Interviewer: The target is the divalent-cation tolerance protein CutA from Alphaproteobacteria, with this sequence: MDSPVLVYTTWPKMETAAGAGQALVERKLAACVNIMPEMVSIFPWRGRVEEVREVVMIIKTRQDRLEETMSAVAEMHPYDTPAVLALPLMAVHPGYAKWIVEETTEA

The starting design is an 83-residue minibinder: RSVNLLRLPDGRYYAYAKFRTERGVYALEGTLDEEGIAEIYLYRSEGRPAEEYLVERVPVEDLEEFERLFREIVEEVVEEAER

Backbone model:
């Protein structure tokens, strides 16, 4: 049985995330994406702790499209080593799960 | 270098191109708004953080001119990066 899965990823700004999200949905690699317009990233870089403002994207897809979706995200990402993480789901509303699978099924 | 063109949900056009070098990634991102203003940004990344630069902000007459401008800038940046 193929099940829904989330992909967490971050982008430098809204336009970049929106462009990628549009492409993912059009290619049926995501049933939808949610973009949160502002968050703060704190991380070590070159001996210092850096702080930048970014946007968060949550991608809703299916398990058997996961590898392709993560690859497509990386291909569209302006960072050399982008944050792209798969998150399993404990449970999903049955109708929503069905919708995710339907929208990530090639015709 | 391949250029991808999309229509964003807010009505703007979006163009994107990316290429990899020995030291990292260069990416170009362009938008064309409803008023005909093209904005083109360059990203340079050696890992996670990217430096972002506004390369161009100009009016264009139509989508065809936007695509031409974007491709010209991509070519210029590729030449600079390969020097």
């Amino acid at each position: 049985m193929d099940s829904p899965v989330l992909v967490y990823t971050t982008w430098p700004k809204m336009e970049t995330a929106a462009g990628a999200g549009q492409a993912l949905v059009e290619r049926k690699l995501a049933a939808c994406v949610n973009i949160m317009p502002e968050m703060v990233s704190i991380f070590p870089w070159r001996g210092r702790v850096e702080e930048v403002r970014e946007v968060v994207m949550i991608i809703k897809t299916r398990q058997d499209r996961l590898e392709e979706t993560m690859s497509a995200v990386a291909e569209m990402h302006p960072y050399d080593t982008p944050a792209v993480l798969a998150l399993p789901l404990m449970a999903v509303h049955p109708g929503y799960a069905k919708w995710i699978v339907e929208e990530t099924t090639e015709a | 270098r391949s250029v991808n063109l999309l229509r964003l949900p807010d009505g703007r056009y979006y163009a994107y191109a990316k290429f990899r070098t020995e030291r990292g990634v260069y990416a170009l991102e362009g938008t064309l708004d409803e008023e005909g203003i093209a904005e083109i940004y360059l990203y340079r990344s050696e890992g996670r953080p990217a430096e972002e630069y506004l390369v161009e902000r100009v009016p264009v007459e139509d989508l065809e001119e936007f695509e031409r401008l974007f491709r010209e800038i991509v070519e210029e940046v590729v030449e600079e990066a390969e020097r």

How does it sit?

Designer: It lays a five-stranded sheet against CutA. The binder's Leu6, Leu8 and Tyr14 cover the target helix around Gly19, while its Tyr16, Lys18, Ser45 and Gly47 hydrogen-bond to the target backbone between Ala74 and Thr81. Several salt bridges surround these contacts. All the structures and changes in binding here are predictions, not measurements.

Interviewer: What happens with Tyr43 to Glu and Glu52 to Asp in the binder?

Designer: Computed binding goes down, and the variant has no reliable pose. In the starting design, Tyr43 on strand 4 rests against the target's Pro12 and Pro78, and Glu52 on strand 5 pairs with its Lys13. Glutamate may cover prolines poorly, and aspartate has less reach, so either mutation could be responsible.

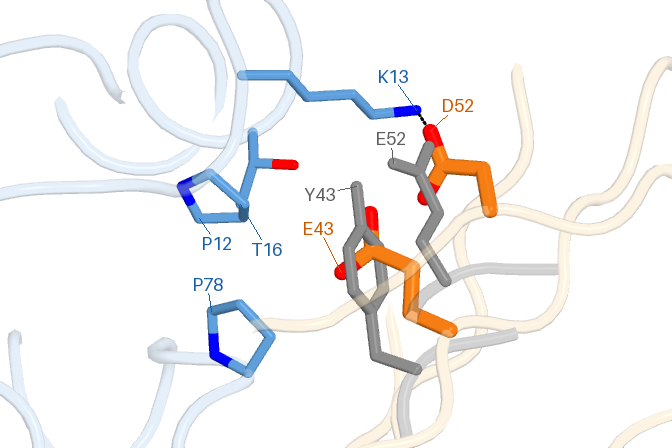
Tyr43 to Glu and Glu52 to Asp near the target's Pro12, Lys13 and Pro78, with old side chains gray, new ones orange and target residues blue. Only one of the repeated predictions is pictured each time, with dashes for its possible hydrogen bonds; the text follows the consensus of the predictions, so the two can differ.

Interviewer: And Tyr16 to Ile with Glu46 to Met?

Designer: Again computed binding falls, with the binder's placement uncertain. Tyr16, on strand 2, lies against the target's Met76 and hydrogen-bonds to the backbone there and at His77. Glu46, on strand 4, forms a salt bridge with the target's Arg46. The pair removes both a ring and a charge, and their effects can't be separated.

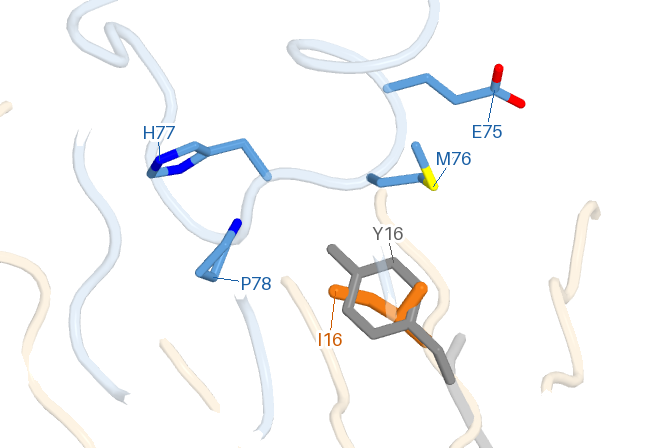
Tyr16 to Ile beside the target's Met76, His77 and Pro78.

Interviewer: What about Lys18 to Leu alone?

Designer: Computed binding goes down, and no trustworthy pose emerges. From strand 2, Lys18 hydrogen-bonds to the backbone of the target's Ala74, Glu75 and His77, where a helix ends. Exposed carbonyls at a helix end suit a positive amine, which leucine lacks.

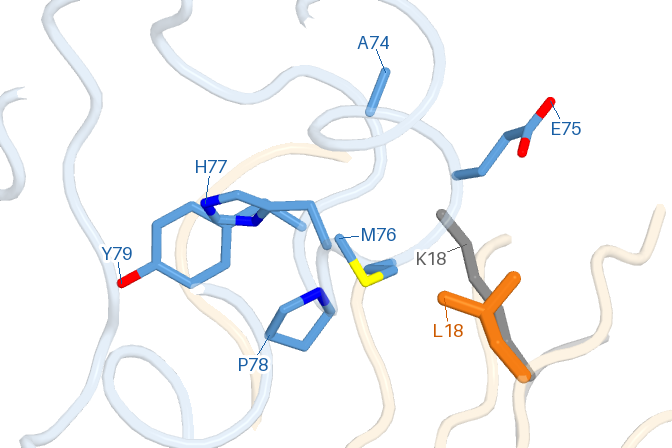
Lys18 to Leu near the target's Ala74, Glu75 and His77.

Interviewer: Suppose Glu29 goes to Arg and Tyr43 to Phe?

Designer: That lowers computed binding and leaves the docking unresolved, so the starting design stays. Glu29, on strand 3, pairs with the target's Lys13 and hydrogen-bonds to its Thr16. Arginine might repel that lysine, although the loss of the binder's Tyr43 hydroxyl could also matter.

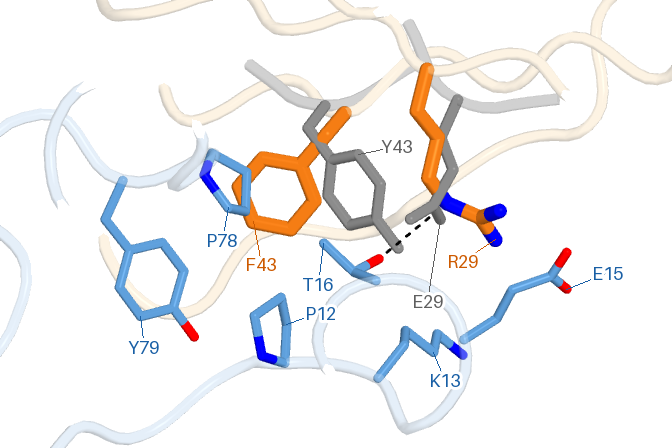
Glu29 to Arg and Tyr43 to Phe near the target's Pro12, Lys13, Thr16 and Pro78.

Interviewer: How do Arg44 to Phe and Pro49 to Arg fare?

Designer: Computed binding goes up, making this the best design so far. On strand 5, Pro49 touches the target's Phe43 and Trp45. Arginine keeps the Trp45 contact and adds a salt bridge to the target's Glu50. Position 44, on strand 4, has no lasting target contact either way. The new bridge is a plausible cause, though it isn't isolated, and both mutations carry forward.

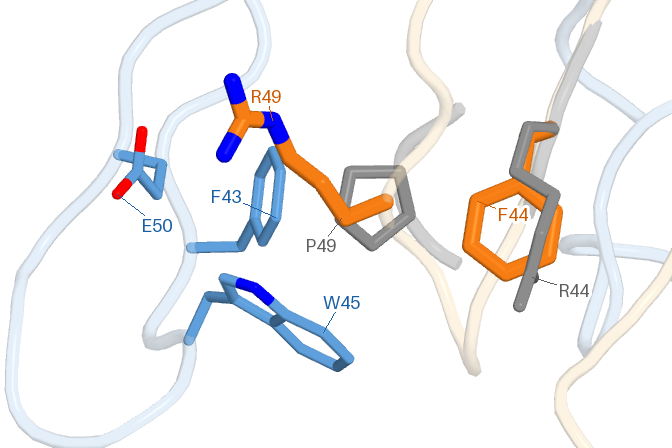
Pro49 to Arg and Arg44 to Phe, with the target's Phe43, Trp45 and Glu50.

Interviewer: On that design, what do Lys18 to Tyr and Ala50 to Val do?

Designer: Computed binding drops sharply, and the pose is unreliable. Tyrosine takes away the amine that bonds to the target backbone at Ala74 and His77. Valine adds a branch on strand 5, where Ala50 meets the target's Tyr79. The missing amine is a likely contributor, but valine may share the blame.

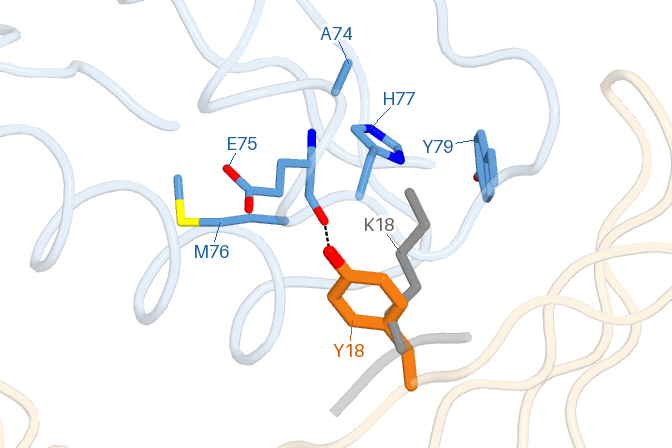
Lys18 to Tyr beside the target's Ala74, His77 and Tyr79.

Interviewer: What about Tyr16 to Phe with Val74 to Leu?

Designer: Computed binding goes up a great deal, and this becomes the best design so far. Phe16 gives up tyrosine's backbone hydrogen bonds but lies against the target's Met76, His77 and Pro78. Elsewhere, the binder's Tyr43 gains a hydrogen bond to the target's Lys13. The ring may settle better without its hydroxyl. Position 74, in the binder's helix, has no steady target contact before or after, but could help indirectly.

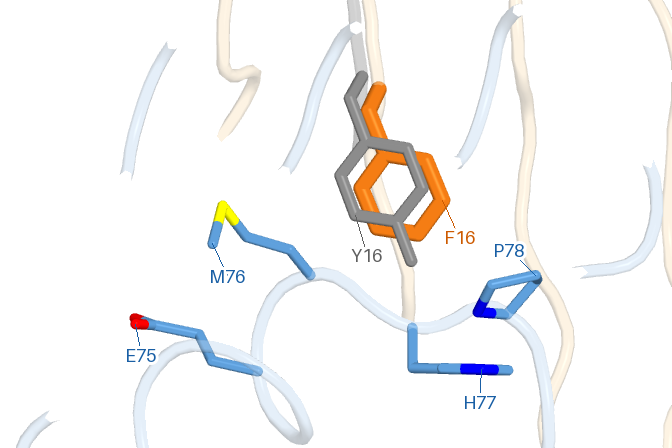
Tyr16 to Phe with the target's Met76, His77 and Pro78.

Interviewer: And Arg20 to Tyr?

Designer: Computed binding holds about level, so the mutation isn't kept. Arg20, on strand 2, forms a salt bridge with the target's Asp80, whereas tyrosine finds no steady partner. That bridge appears dispensable.

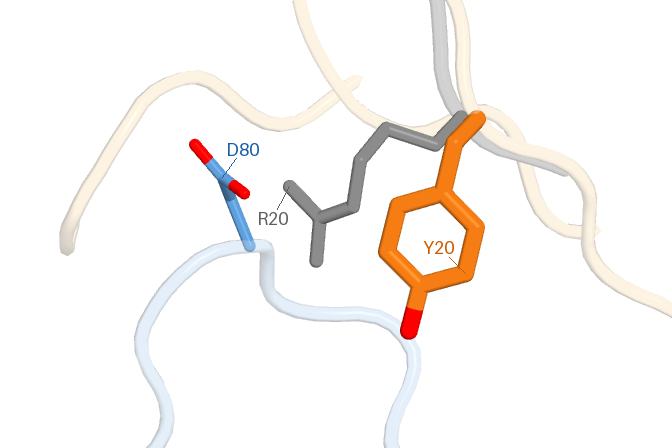
Arg20 to Tyr near the target's Asp80.

Interviewer: How about Arg49 to Lys?

Designer: There is little change in computed binding, and arginine stays. Lysine retains the target's Trp45 and Glu50 as partners and also touches its Phe43, while the binder's Arg48 loses a bridge to the target's Glu54. Either long, positive side chain seems to serve.

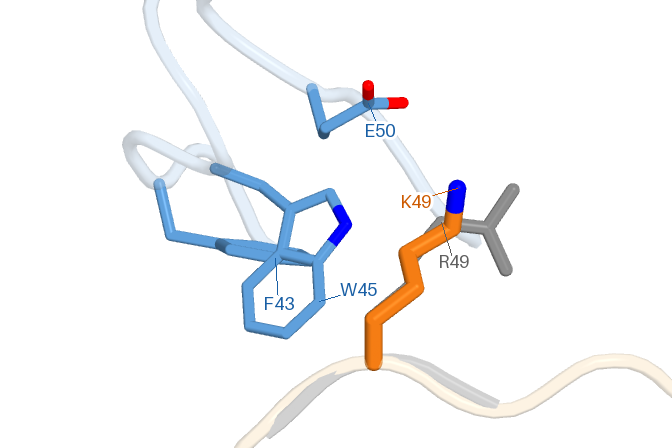
Arg49 to Lys with the target's Phe43, Trp45 and Glu50.

Interviewer: What does Lys18 to Met do?

Designer: Computed binding goes down. Methionine only grazes the target's Ala74, Glu75 and His77, and lysine's hydrogen bonds are gone. Since methionine is similarly long and flexible, this suggests that the charged tip is what counts.

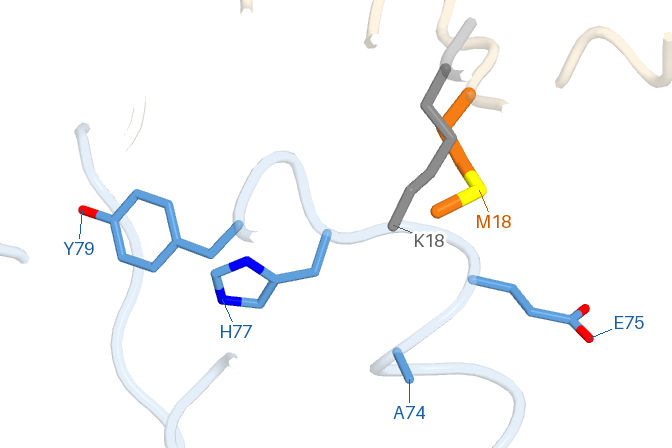
Lys18 to Met near the target's Ala74, Glu75 and His77.

Interviewer: And Leu6 to Phe together with Lys18 to Pro?

Designer: The drop in computed binding is large, and the binder can't be placed with confidence. Leu6, on strand 1, fits against the target's Gly19 and Gln22, where a ring might crowd the helix. Proline removes the lysine amine and may also distort strand 2. Phenylalanine's own effect is unknown.

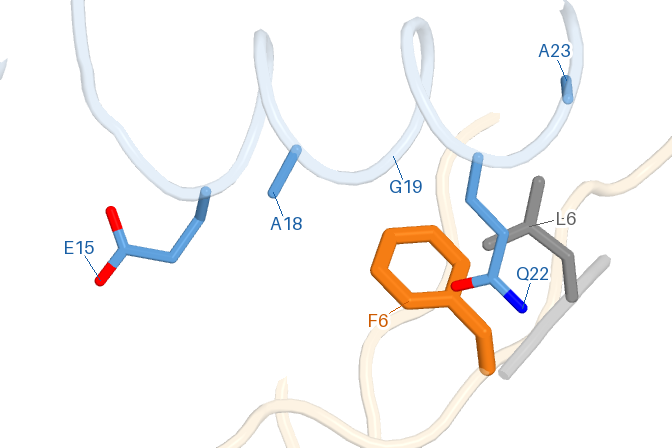
Leu6 to Phe beside the target's Gly19, Gln22 and Ala23.

Interviewer: What comes of Tyr41 to Glu and Glu52 to Leu?

Designer: Computed binding stays about the same, and neither is adopted. On strand 4, Tyr41 leans on the target's Lys13, and glutamate turns that contact into a salt bridge. Meanwhile, leucine loses Glu52's bridge and hardly reaches the lysine. One bridge may simply stand in for the other.

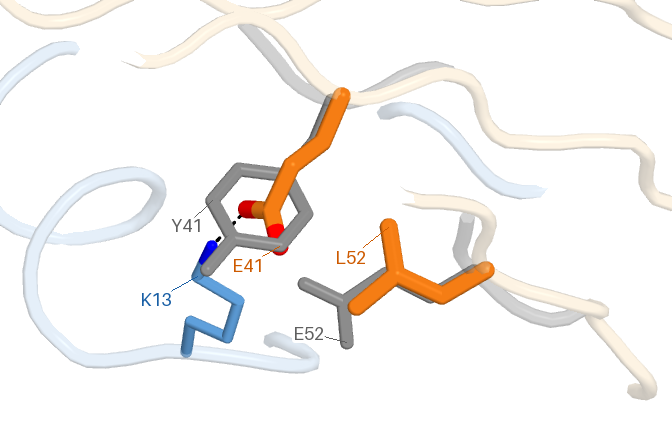
Tyr41 to Glu and Glu52 to Leu around the target's Lys13.

Interviewer: What about Glu29 to Asp with Ala50 to Tyr?

Designer: Computed binding is essentially unchanged, so the best design so far stands. Aspartate keeps the bridge to the target's Lys13 and a hydrogen bond to its Thr16, with less packing. Tyr50 contacts the target's Pro12 as well as its Tyr79. There seems to be room for a ring, with no net benefit in this pairing.

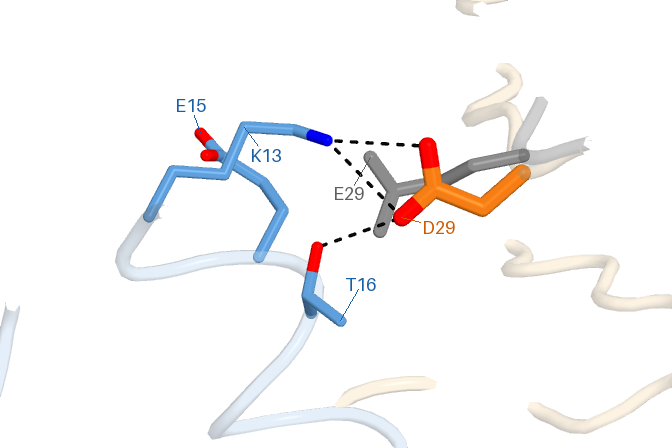
Aspartate replacing the binder's Glu29 near the target's Lys13 and Thr16.

Interviewer: And Asn4 to Leu?

Designer: Computed binding goes up, and the variant takes over as the best design so far. Asn4, on strand 1, has no steady target contact, but leucine reaches the target's Met76. This probably extends the hydrophobic patch that the binder's Phe16 occupies. The binder's Leu6 also picks up the target's Ala23, although its Tyr41 and Tyr43 lose contacts with the target's Lys13.

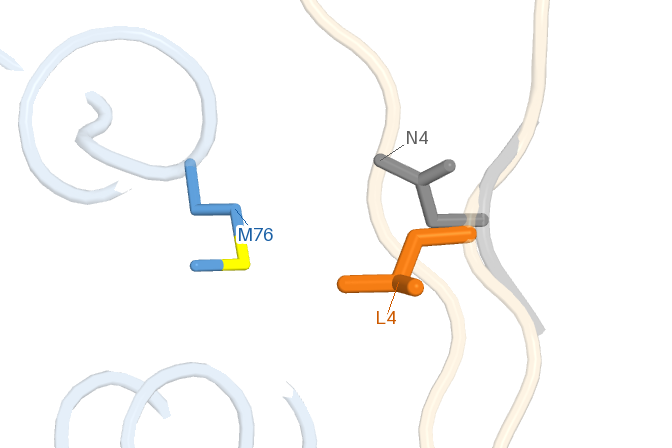
Asn4 to Leu beside the target's Met76.

Interviewer: From there, what happens with Phe16 to Val and Arg20 to Phe?

Designer: Computed binding falls steeply, with no dependable pose. Valine is probably too small to span the target's Met76, His77 and Pro78 as Phe16 does. Phe20 can't bridge to the target's Asp80, but tyrosine was tolerated there, so I suspect position 16 more.

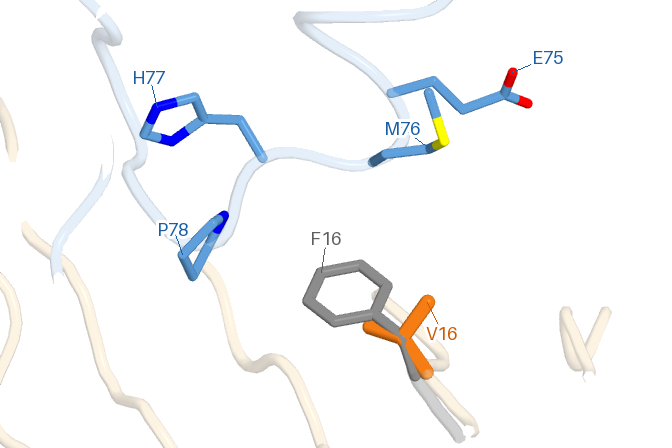
Phe16 to Val near the target's Met76, His77 and Pro78.

Interviewer: How does Tyr14 to Gln fare?

Designer: It sends computed binding far down. Tyr14, on strand 2, lies over the target's Thr16 and Gly19. Glutamine trades that packing for a hydrogen bond to the target's Glu15 backbone. Glycine leaves a flat spot on a helix that a ring can cover, and the hydrogen bond is apparently a poor substitute.

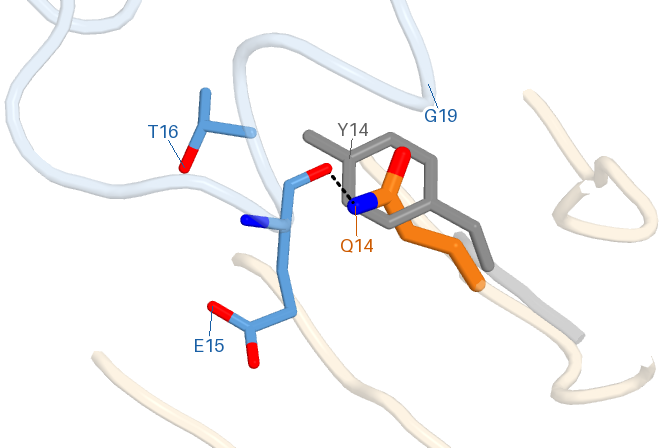
Tyr14 to Gln with the target's Glu15, Thr16 and Gly19.

Interviewer: And Glu29 to Ile with Arg48 to Ile?

Designer: Computed binding barely moves, and the pair isn't retained. Ile29 still touches the target's Thr16 but loses the hydrogen bonds and the Lys13 bridge. In the binder's loop, Ile48 gives up the bridge to the target's Glu54 and nestles against its Phe43, Trp45 and Thr81. Added packing may offset the lost polar contacts.

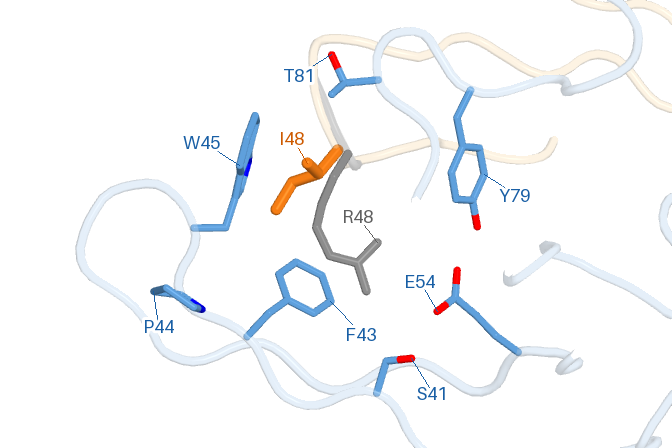
Arg48 to Ile near the target's Phe43, Trp45, Glu54 and Thr81.

Interviewer: What about Ser45 to Trp?

Designer: Computed binding goes down heavily. Ser45, on strand 4, tucks against the target's Tyr79 and Asp80 and hydrogen-bonds to the Asp80 backbone. Tryptophan touches the target's Pro12, Pro78 and Tyr79 but loses that bond. The binder's Phe16 also loses the target's His77, and its Ala27 loses the target's Pro78, suggesting that the bulk pushes neighbours away.

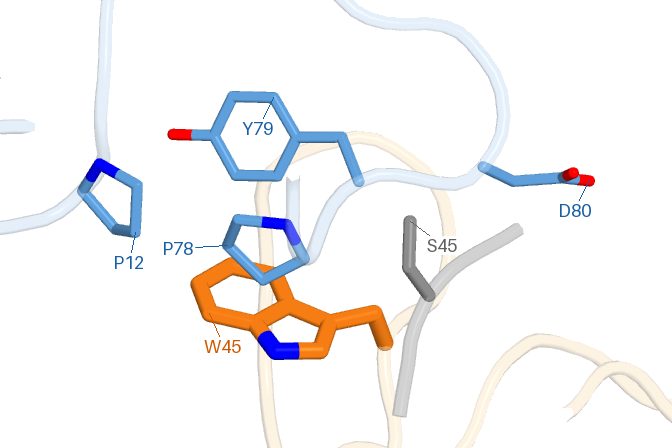
Ser45 to Trp with the target's Pro12, Pro78, Tyr79 and Asp80.

Interviewer: Which design comes out best overall?

Designer: The one carrying Asn4 to Leu, Tyr16 to Phe, Arg44 to Phe, Pro49 to Arg and Val74 to Leu. Its computed binding is far above the starting design's, and its interface is confidently predicted. Its sequence is: RSVLLLRLPDGRYYAFAKFRTERGVYALEGTLDEEGIAEIYLYFSEGRRAEEYLVERVPVEDLEEFERLFREILEEVVEEAER

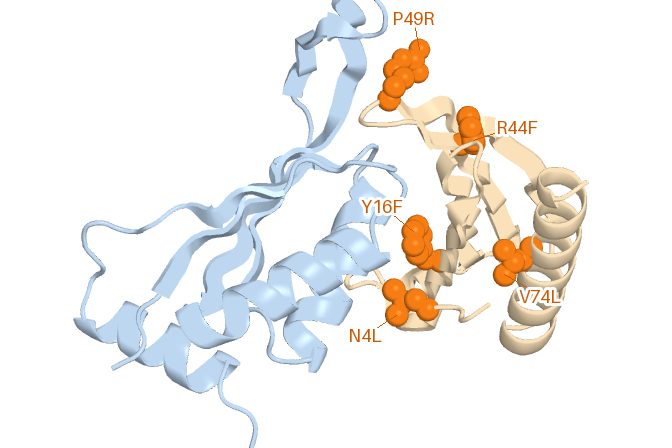
The whole final complex, with the target pale blue, the binder pale orange and side chains that differ from the start as orange spheres.

Interviewer: So what does this target want from a binder?

Designer: The predictions favor close packing plus hydrogen bonds to the target's backbone. That means leucine at binder position 4 and, probably, phenylalanine at 16 around the target's Met76, with a ring at 14 over its Gly19. They favor lysine at 18 for the helix end at the target's Ala74, and a small hydrogen-bonding residue at 45 beside its Asp80. Arginine or lysine at 49 suits the target's Trp45 and Glu50.

The salt bridges from binder positions 20, 29, 48 and 52 look more negotiable, though most were exchanged only alongside another mutation. The predictions argue against removing the amine at 18, giving up the ring at 14 or crowding position 45. With less certainty, they also disfavor branched aliphatic residues at 16 and a positive charge at 29, facing the target's Lys13.